# Tuning a minibinder against a DUF2849 domain-containing protein

The target was a DUF2849 domain-containing protein from Hyphomicrobiales.

Target sequence: MSGKRQDLQVVTANRLKDGAVVWLGAGGQWFDNINAAKVFAPEKVAEGLADAADAVSRQEIVGPDAIAVTQAGGEIVPVRLRERIRAQGPSIRPKVGRPITLFEDAA

Starting binder sequence: MSKKERILIIYRRMIELADMLEKGEDVEKVIEEIKELAEELEKLGRPGGFIYNKAYEGKPKEVKQFLNYHERELKQ

Co-folded model of the target and the binder:
């Protein structure tokens, strides 16, 4: 199944302090850039979600979610348009009037 | 009324609205009021976008977690 996204996933959340979009990287650290994210095979994503649950319990983040990505070279690109918009730039703080959810119905 | 007092009033109202959303009560109007309050929060220098987005997604527990965190921080 060459070229197929084999359920490669990254874990994203929002930082509780400021609502910024963050991405789970190596060592349980959270980064503002998706390209620093740890990419999980489908059988390993539960490890990332467990790290995220720990971060929720420490009140560091809220709303962790695993999202599907493709990986080409050094770039990580979400499969869905909503998540690509979420990943724009090094740090995106959601703002009222630009809800990411407006695109979910189209995908 | 001070800025701090107004922000706390908004947080408490939004927690009530998130409770209504969780119960499925008046969802469309609840989301509209949350949007208006989130816009006011942004004018007051507080993050509002996460709150509106998660309310729109039907995730009121995440909304309340965020609001409870910020209410506690502001009261310190």

All structures and binding effects described here were computed, and none was measured in an experiment.

## Contacts across the binder's helices

The first mutant carried K4->I in the binder's helix 1, where the lysine had no lasting contact with the target. It ranked worse than the starting design, which remained the template, the best design so far and the basis for the next mutant. I4 did not reach the target either. Elsewhere, binder Y52 and Y56 picked up target G97 and P99, and binder F66 lost target G19, but these changes did not clearly explain the result.

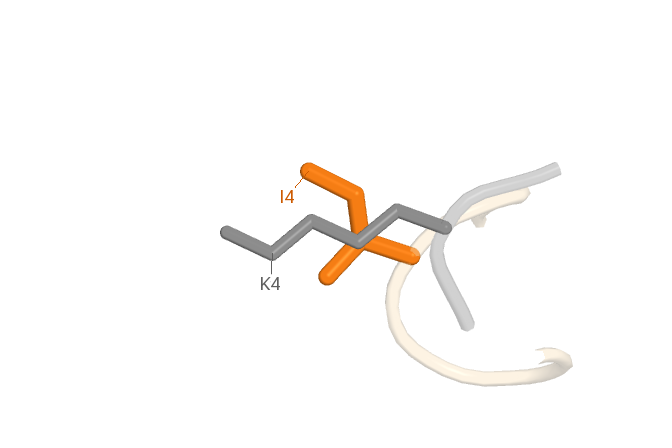
K4->I, with the old side chain gray and the new one orange; target residues, blue in close-ups, were too distant to draw here. Throughout, dashed lines are the polar contacts of just the one model drawn; some don't hold up in repeat predictions, and the text doesn't count them.

E57->N, in helix 3, replaced a glutamate that formed a salt bridge with target R82 while lying near the like-charged target E104. The swap was predicted to impair binding, and the binder could no longer be placed reliably. In this template, the attraction to the arginine may have outweighed the nearby repulsion.

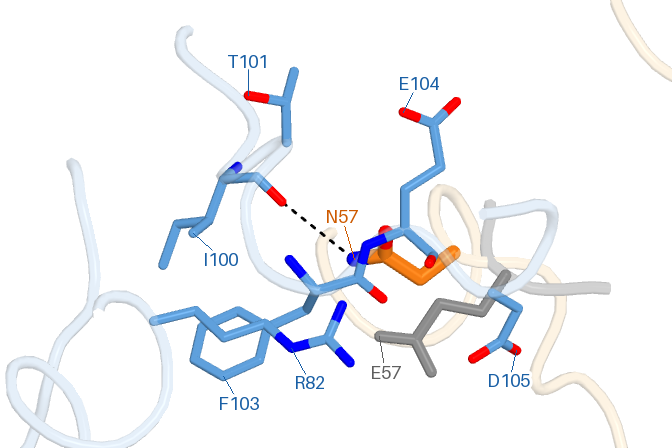
E57->N beside target R82, T101, F103 and E104.

In helix 4, Q65->R changed a glutamine that rested against target V62. This mutant ranked far worse and had no dependable bound arrangement. A long, charged arginine probably suited the small hydrophobic valine less well than the neutral glutamine did.

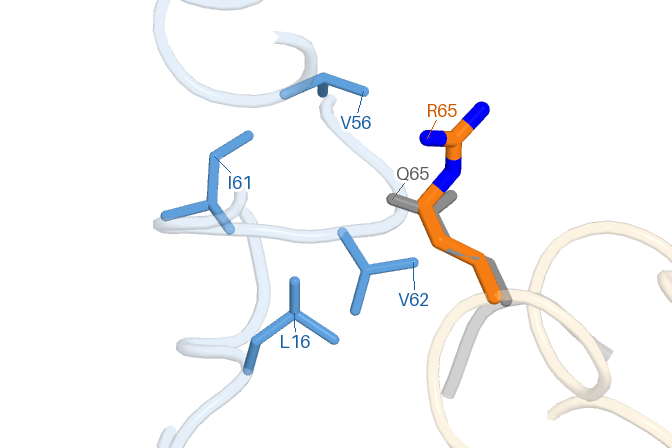
Q65->R with target L16, V56, I61 and V62.

N53->A shortened a helix 3 asparagine that only grazed target P94 and I100. Binding was predicted to be weaker. A53 made no lasting contact, while binder F50 gained target G19 and binder Y69 lost target K17. The cost may have come from a small change in how the binder sat.

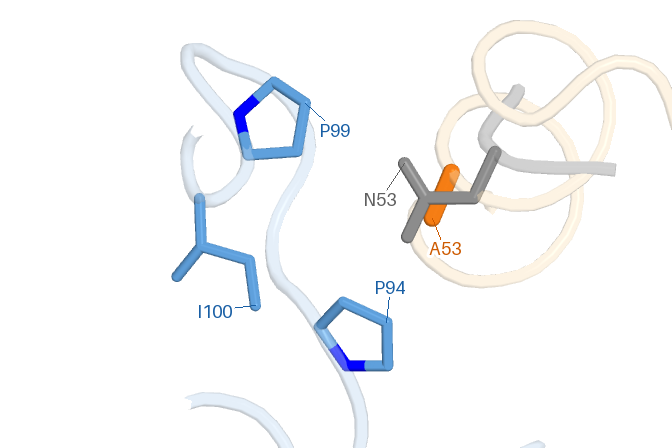
N53->A near target P94, P99 and I100.

Next came E42->D/E62->L/F66->W. In helix 2, E42 lay against target V96 and hydrogen-bonded to its backbone. In helix 4, E62 touched target V62 and G63, and F66 touched target L16 and G19. The mutant was predicted to bind far more weakly, and its placement was uncertain. Aspartate may have been too short or tryptophan too bulky, but no swap could be blamed individually.

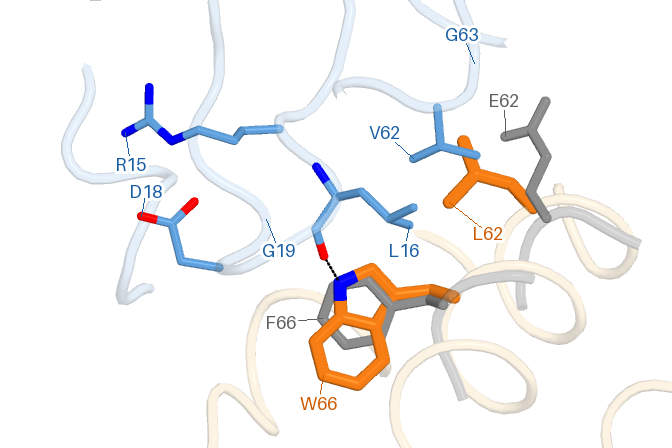
F66->W/E62->L among target L16, G19, V62 and G63.

G49->Q/N53->D/Y69->L altered helices 3 and 4. G49 skimmed target P94, K95 and V96, N53 skimmed target P94 and I100, and Y69 leaned on target L16 and K17. The combination ranked far worse, with no trustworthy model of the complex. Losing the broad tyrosine ring was one plausible cause, though the helix 3 swaps could also have contributed.

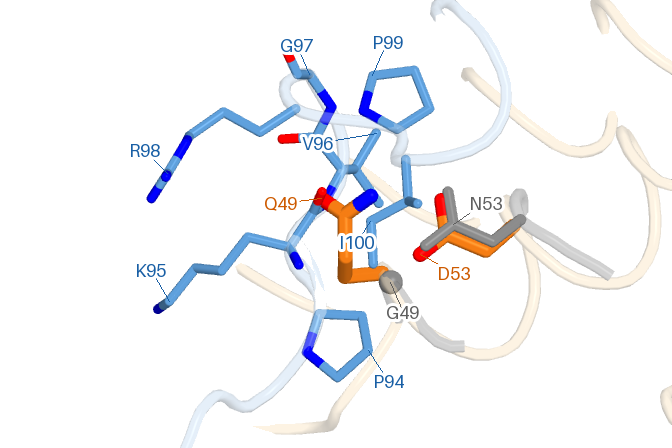
G49->Q/N53->D, overlaid on the template's pose, beside target P94 through I100.

Y56->H/E62->D/R72->H changed a helix 3 tyrosine touching target T101, the glutamate beside target V62 and G63, and a helix 4 arginine hydrogen-bonded to target Q59. Predicted binding was essentially unchanged, and the template was kept. Neither histidine held a contact, and D62 retained only target V62. The lost interactions apparently mattered little, unless the swaps offset one another.

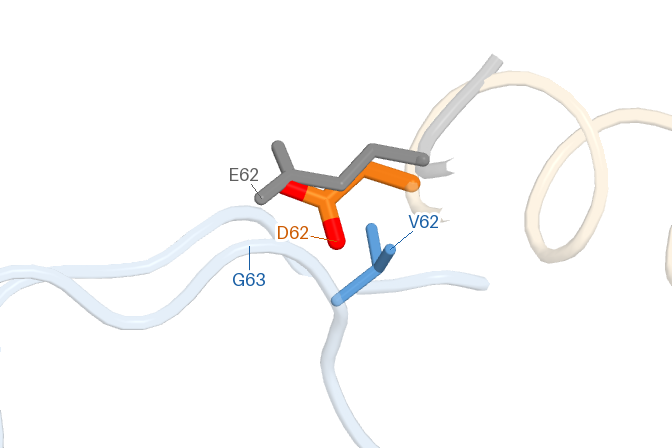
E62->D next to target V62 and G63.

In K35->R/N53->Q/E62->D, the same shortening beside target V62 and G63 accompanied swaps at K35, which brushed target V96 from helix 2, and N53, which brushed target P94 and I100. This mutant ranked worse. R35 still only brushed target V96, Q53 reached target R93, and D62 kept target V62. Binder F50 and Y56 gained target G19 and L102, but binder E42 lost its hydrogen bond to the backbone of target V96. Added contacts were thus no guarantee of a better rank, and the responsible swap remained unclear.

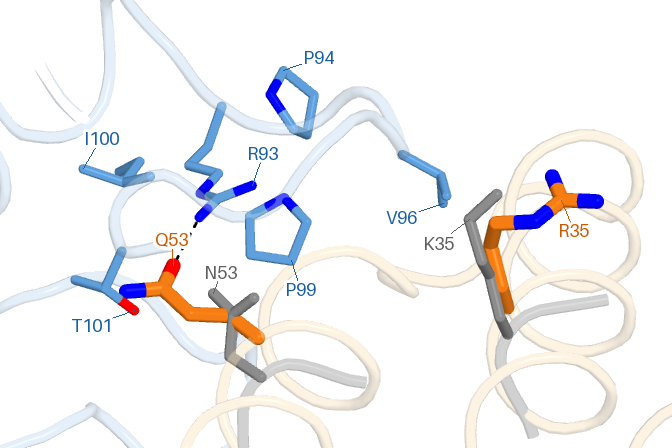
N53->Q/K35->R with target R93, P94, V96 and I100.

## Helix 4 and the target loop around L16

F66->I exchanged the aromatic ring lying against target L16 and G19 for a smaller, branched side chain. The mutant was predicted to bind more tightly and became the template. I66 touched both target L16 and V62, binder F50 gained target L16 and G19, and binder K54 formed a hydrogen bond with target N14. In exchange, binder P47 left target D18, and binder E42 and H70 lost their hydrogen bonds to the backbones of target V96 and K17, respectively. The compact isoleucine probably fitted between the target's leucine and valine while leaving room for helix 3 to settle against the same patch.

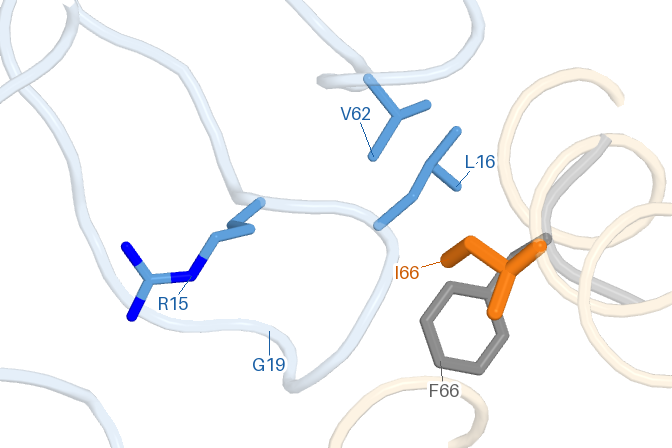
F66->I among target R15, L16, G19 and V62.

With I66 in place, Y69->Q replaced the tyrosine that covered target L16 and K17. It ranked far worse than the new template, and no reliable complex emerged. Glutamine can form hydrogen bonds, but it lacks the flat ring that likely shielded the leucine and the hydrocarbon stem of the lysine.

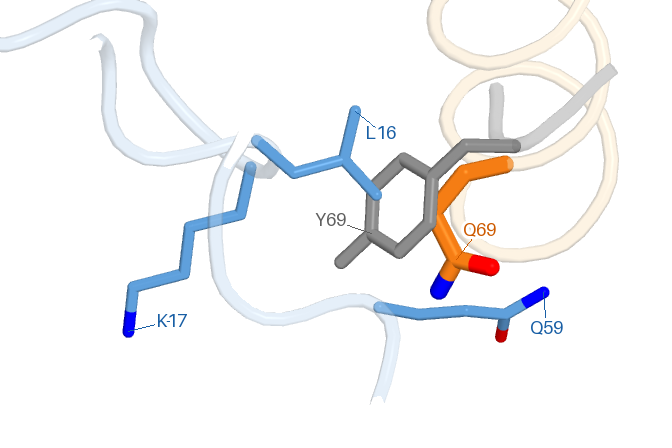
Y69->Q facing target L16, K17 and Q59.

Y69->E put a negative charge where the same ring had met target L16 and K17. This was predicted to impair binding severely, leaving the binder's position unresolved. Glutamate could in principle pair with the target lysine, but any such attraction seemed unable to replace the ring's packing.

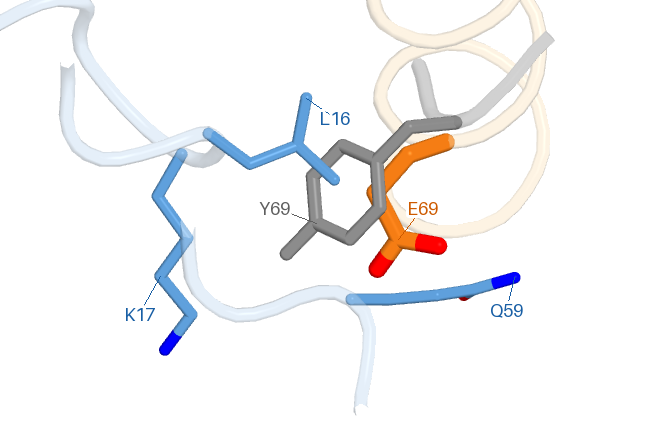
Y69->E beside target L16, K17 and Q59.

Y69->R brought a positive charge to that site over target L16 and K17. The mutant ranked far worse and also lacked a credible placement. Repulsion from the lysine was possible, but neutral, acidic and basic replacements had all fared badly, so loss of the tyrosine was the simpler explanation.

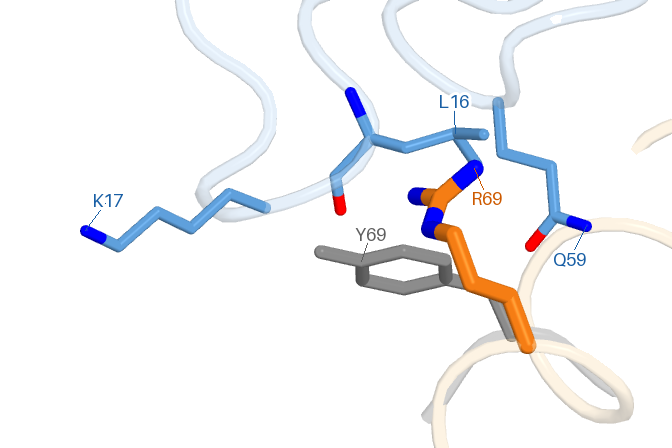
Y69->R, overlaid on the template's pose, with target L16, K17 and Q59.

I66->L replaced the isoleucine between target L16 and V62 with its isomer. Binding was predicted to be much weaker, and the complex could not be modelled with confidence. The two residues are equal in size and similarly hydrophobic, but leucine branches one carbon farther from the backbone. The site therefore appeared to select for shape.

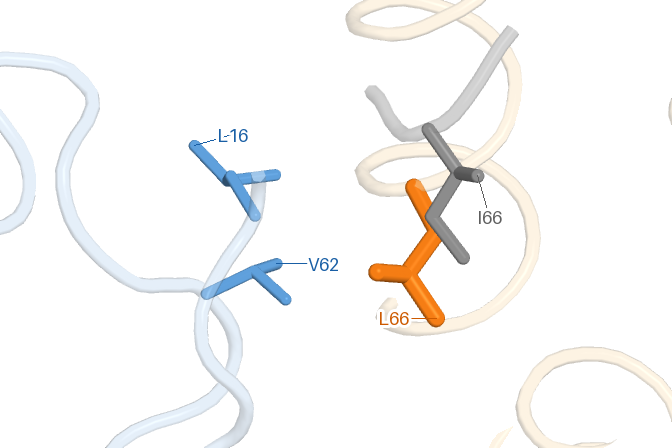
I66->L with target L16 and V62.

K35->D/E39->V/Y69->L combined swaps in helix 2, where K35 grazed target V96 and E39 rested on it, with another replacement of the tyrosine on target L16 and K17. It ranked far worse, without a well-defined binding position. This fitted a need for tyrosine that even a hydrophobic leucine could not meet, although leucine was never tested there alone.

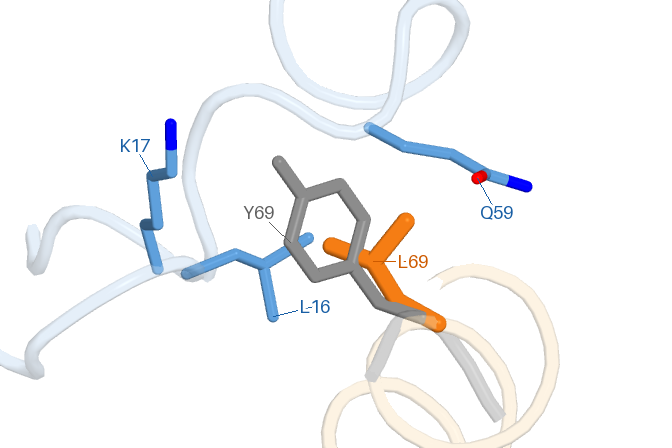
Y69->L near target L16, K17 and Q59.

H70->W enlarged a helix 4 histidine that hydrogen-bonded to the backbone of target L16 and lay against target K17. The swap was predicted to impair binding greatly. W70 nevertheless kept those interactions and added a hydrogen bond to the backbone of target K17. The binder shifted, so that its R46 also bonded to that backbone and its P47 met target D18, while its F50 lost target L16 and V62. The larger ring may have levered F50 off hydrophobic contacts that were worth more than the new bonds.

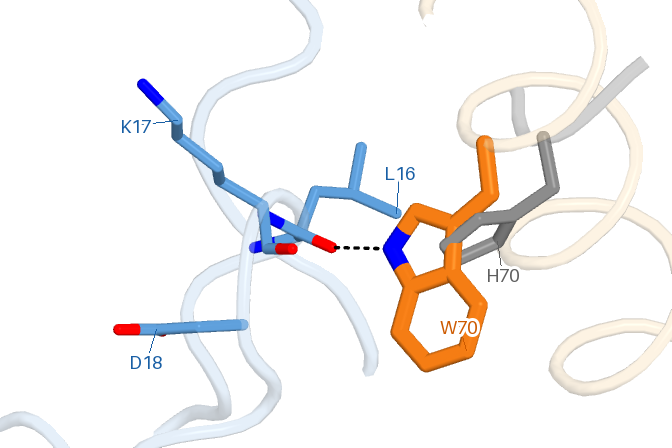
H70->W alongside target L16, K17 and D18.

## Helices 2 and 3 and the adjoining face of helix 4

E42->R/E57->T/E62->N removed three negative charges. In the I66 template, E42 only skimmed target P94 and V96, E57 had no persistent partner, and E62 touched target V62 and G63. The mutant ranked worse and adopted a different pose. R42 made no lasting contact, T57 grazed target R82, and N62 lay against target N14 and V62, hydrogen-bonding to the former. With both charge and pose altered, the loss could not be traced to one swap.

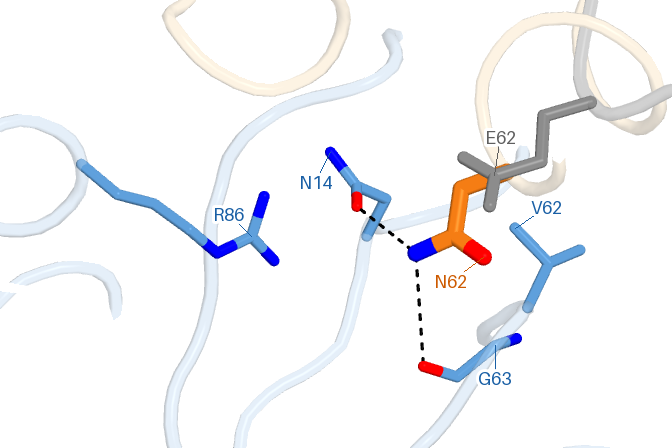
E62->N with target N14, V62, G63 and R86.

K35->N/Y52->R/N53->T changed the lysine that brushed target V96 and two helix 3 residues with no stable contact in this template. It ranked about level with the template and was not carried forward. The binder shifted, but none of the new side chains engaged the target, suggesting that these positions now lay outside the working interface.

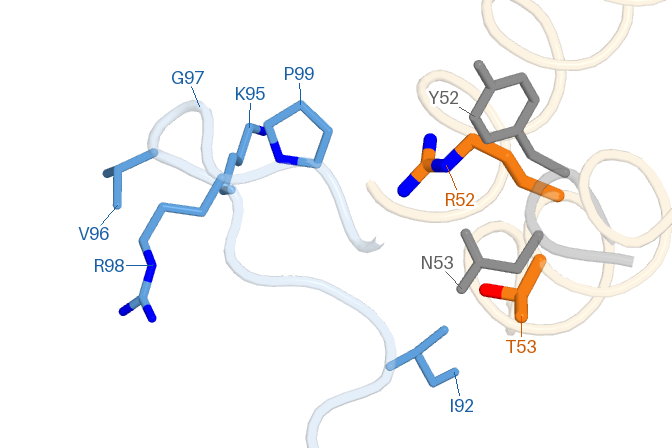
Y52->R/N53->T near target I92 and K95 through P99.

G49->K/N68->D/E73->Q gave a side chain to the helix 3 glycine that skimmed target P94 and K95, and changed two helix 4 residues that had no regular target partner. The combination was predicted to improve binding and became the template. The binder shifted and K49 lay against target L102, while D68 and Q73 still made no lasting contact. The lysine's long hydrocarbon stem may have supplied useful packing against the leucine, though the other swaps could have helped through charge or helix stability.

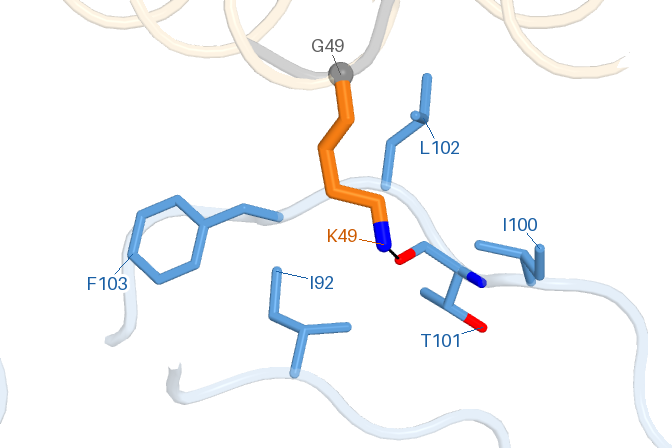
G49->K, with the old binder overlaid on the new pose, near target I100, T101, L102 and F103.

On this template, I66->F restored the original ring where isoleucine touched target L16 and V62. The mutant was predicted to bind far more weakly. F66 met target L16, D18 and G19 but not target V62, and as the binder shifted, its F50 lost target L16 and its K54 lost the hydrogen bond to target N14. Both contacts had appeared with F66->I, which supported the idea that isoleucine let helix 3 sit closer.

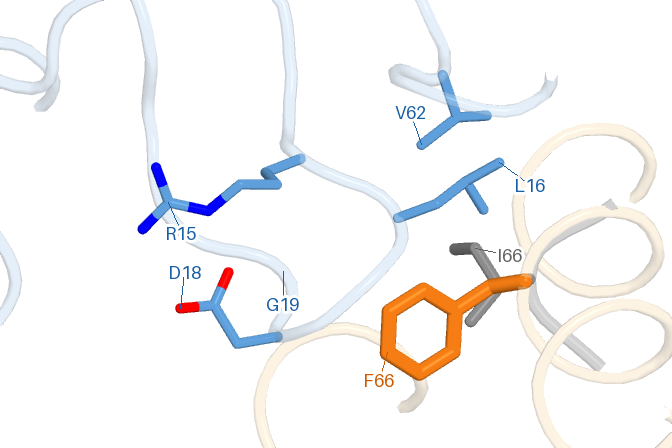
I66->F among target L16, D18, G19 and V62.

## The interface as a whole

The best design overall carried G49->K/F66->I/N68->D/E73->Q. It ranked far better than the starting design, and its interface was predicted with confidence.

Final binder sequence: MSKKERILIIYRRMIELADMLEKGEDVEKVIEEIKELAEELEKLGRPGKFIYNKAYEGKPKEVKQILDYHERQLKQ

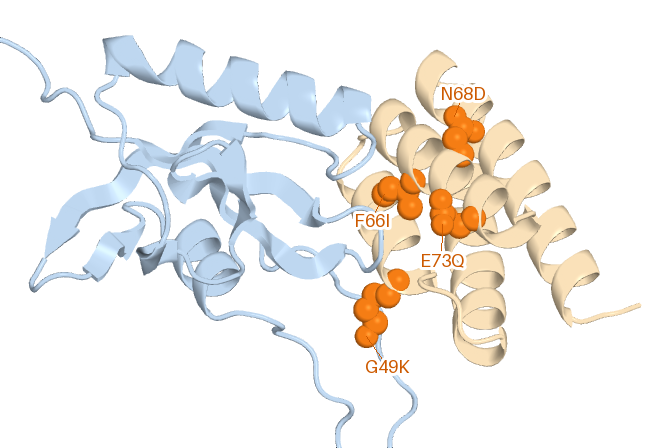
The final complex, with the target pale blue, the binder pale orange and the side chains that differ from the start shown as orange spheres.

The predictions favored a binder that fitted closely around target L16 and V62. At binder position 66, that meant isoleucine, which touched both and ranked above phenylalanine and leucine. Position 69 called for tyrosine across target L16 and K17, although no other aromatic residue was tried. Histidine was preferred to tryptophan at position 70, where it bonded to the backbone of the same loop, and glutamine to arginine at position 65, beside target V62.

In helix 3, binder F50 covered target N14, L16, G19 and V62, and binder K54 hydrogen-bonded to target N14. Neither was swapped, so the value of a ring and a hydrogen-bond donor there was inferred from contacts that tracked the ranking. Binder K49 and E39 added contact with target L102, with the lysine favored only as part of a combination. Binder positions 35, 52 and 53 tolerated a joint change once I66 was present, as positions 56, 62 and 72 had in the starting design.

The predictions argued against polar or charged replacements for binder Y69, extra bulk at positions 66 and 70, and arginine at position 65. They favored keeping binder F50 and I66 together on the target's hydrophobic patch over adding hydrogen bonds at the expense of that fit.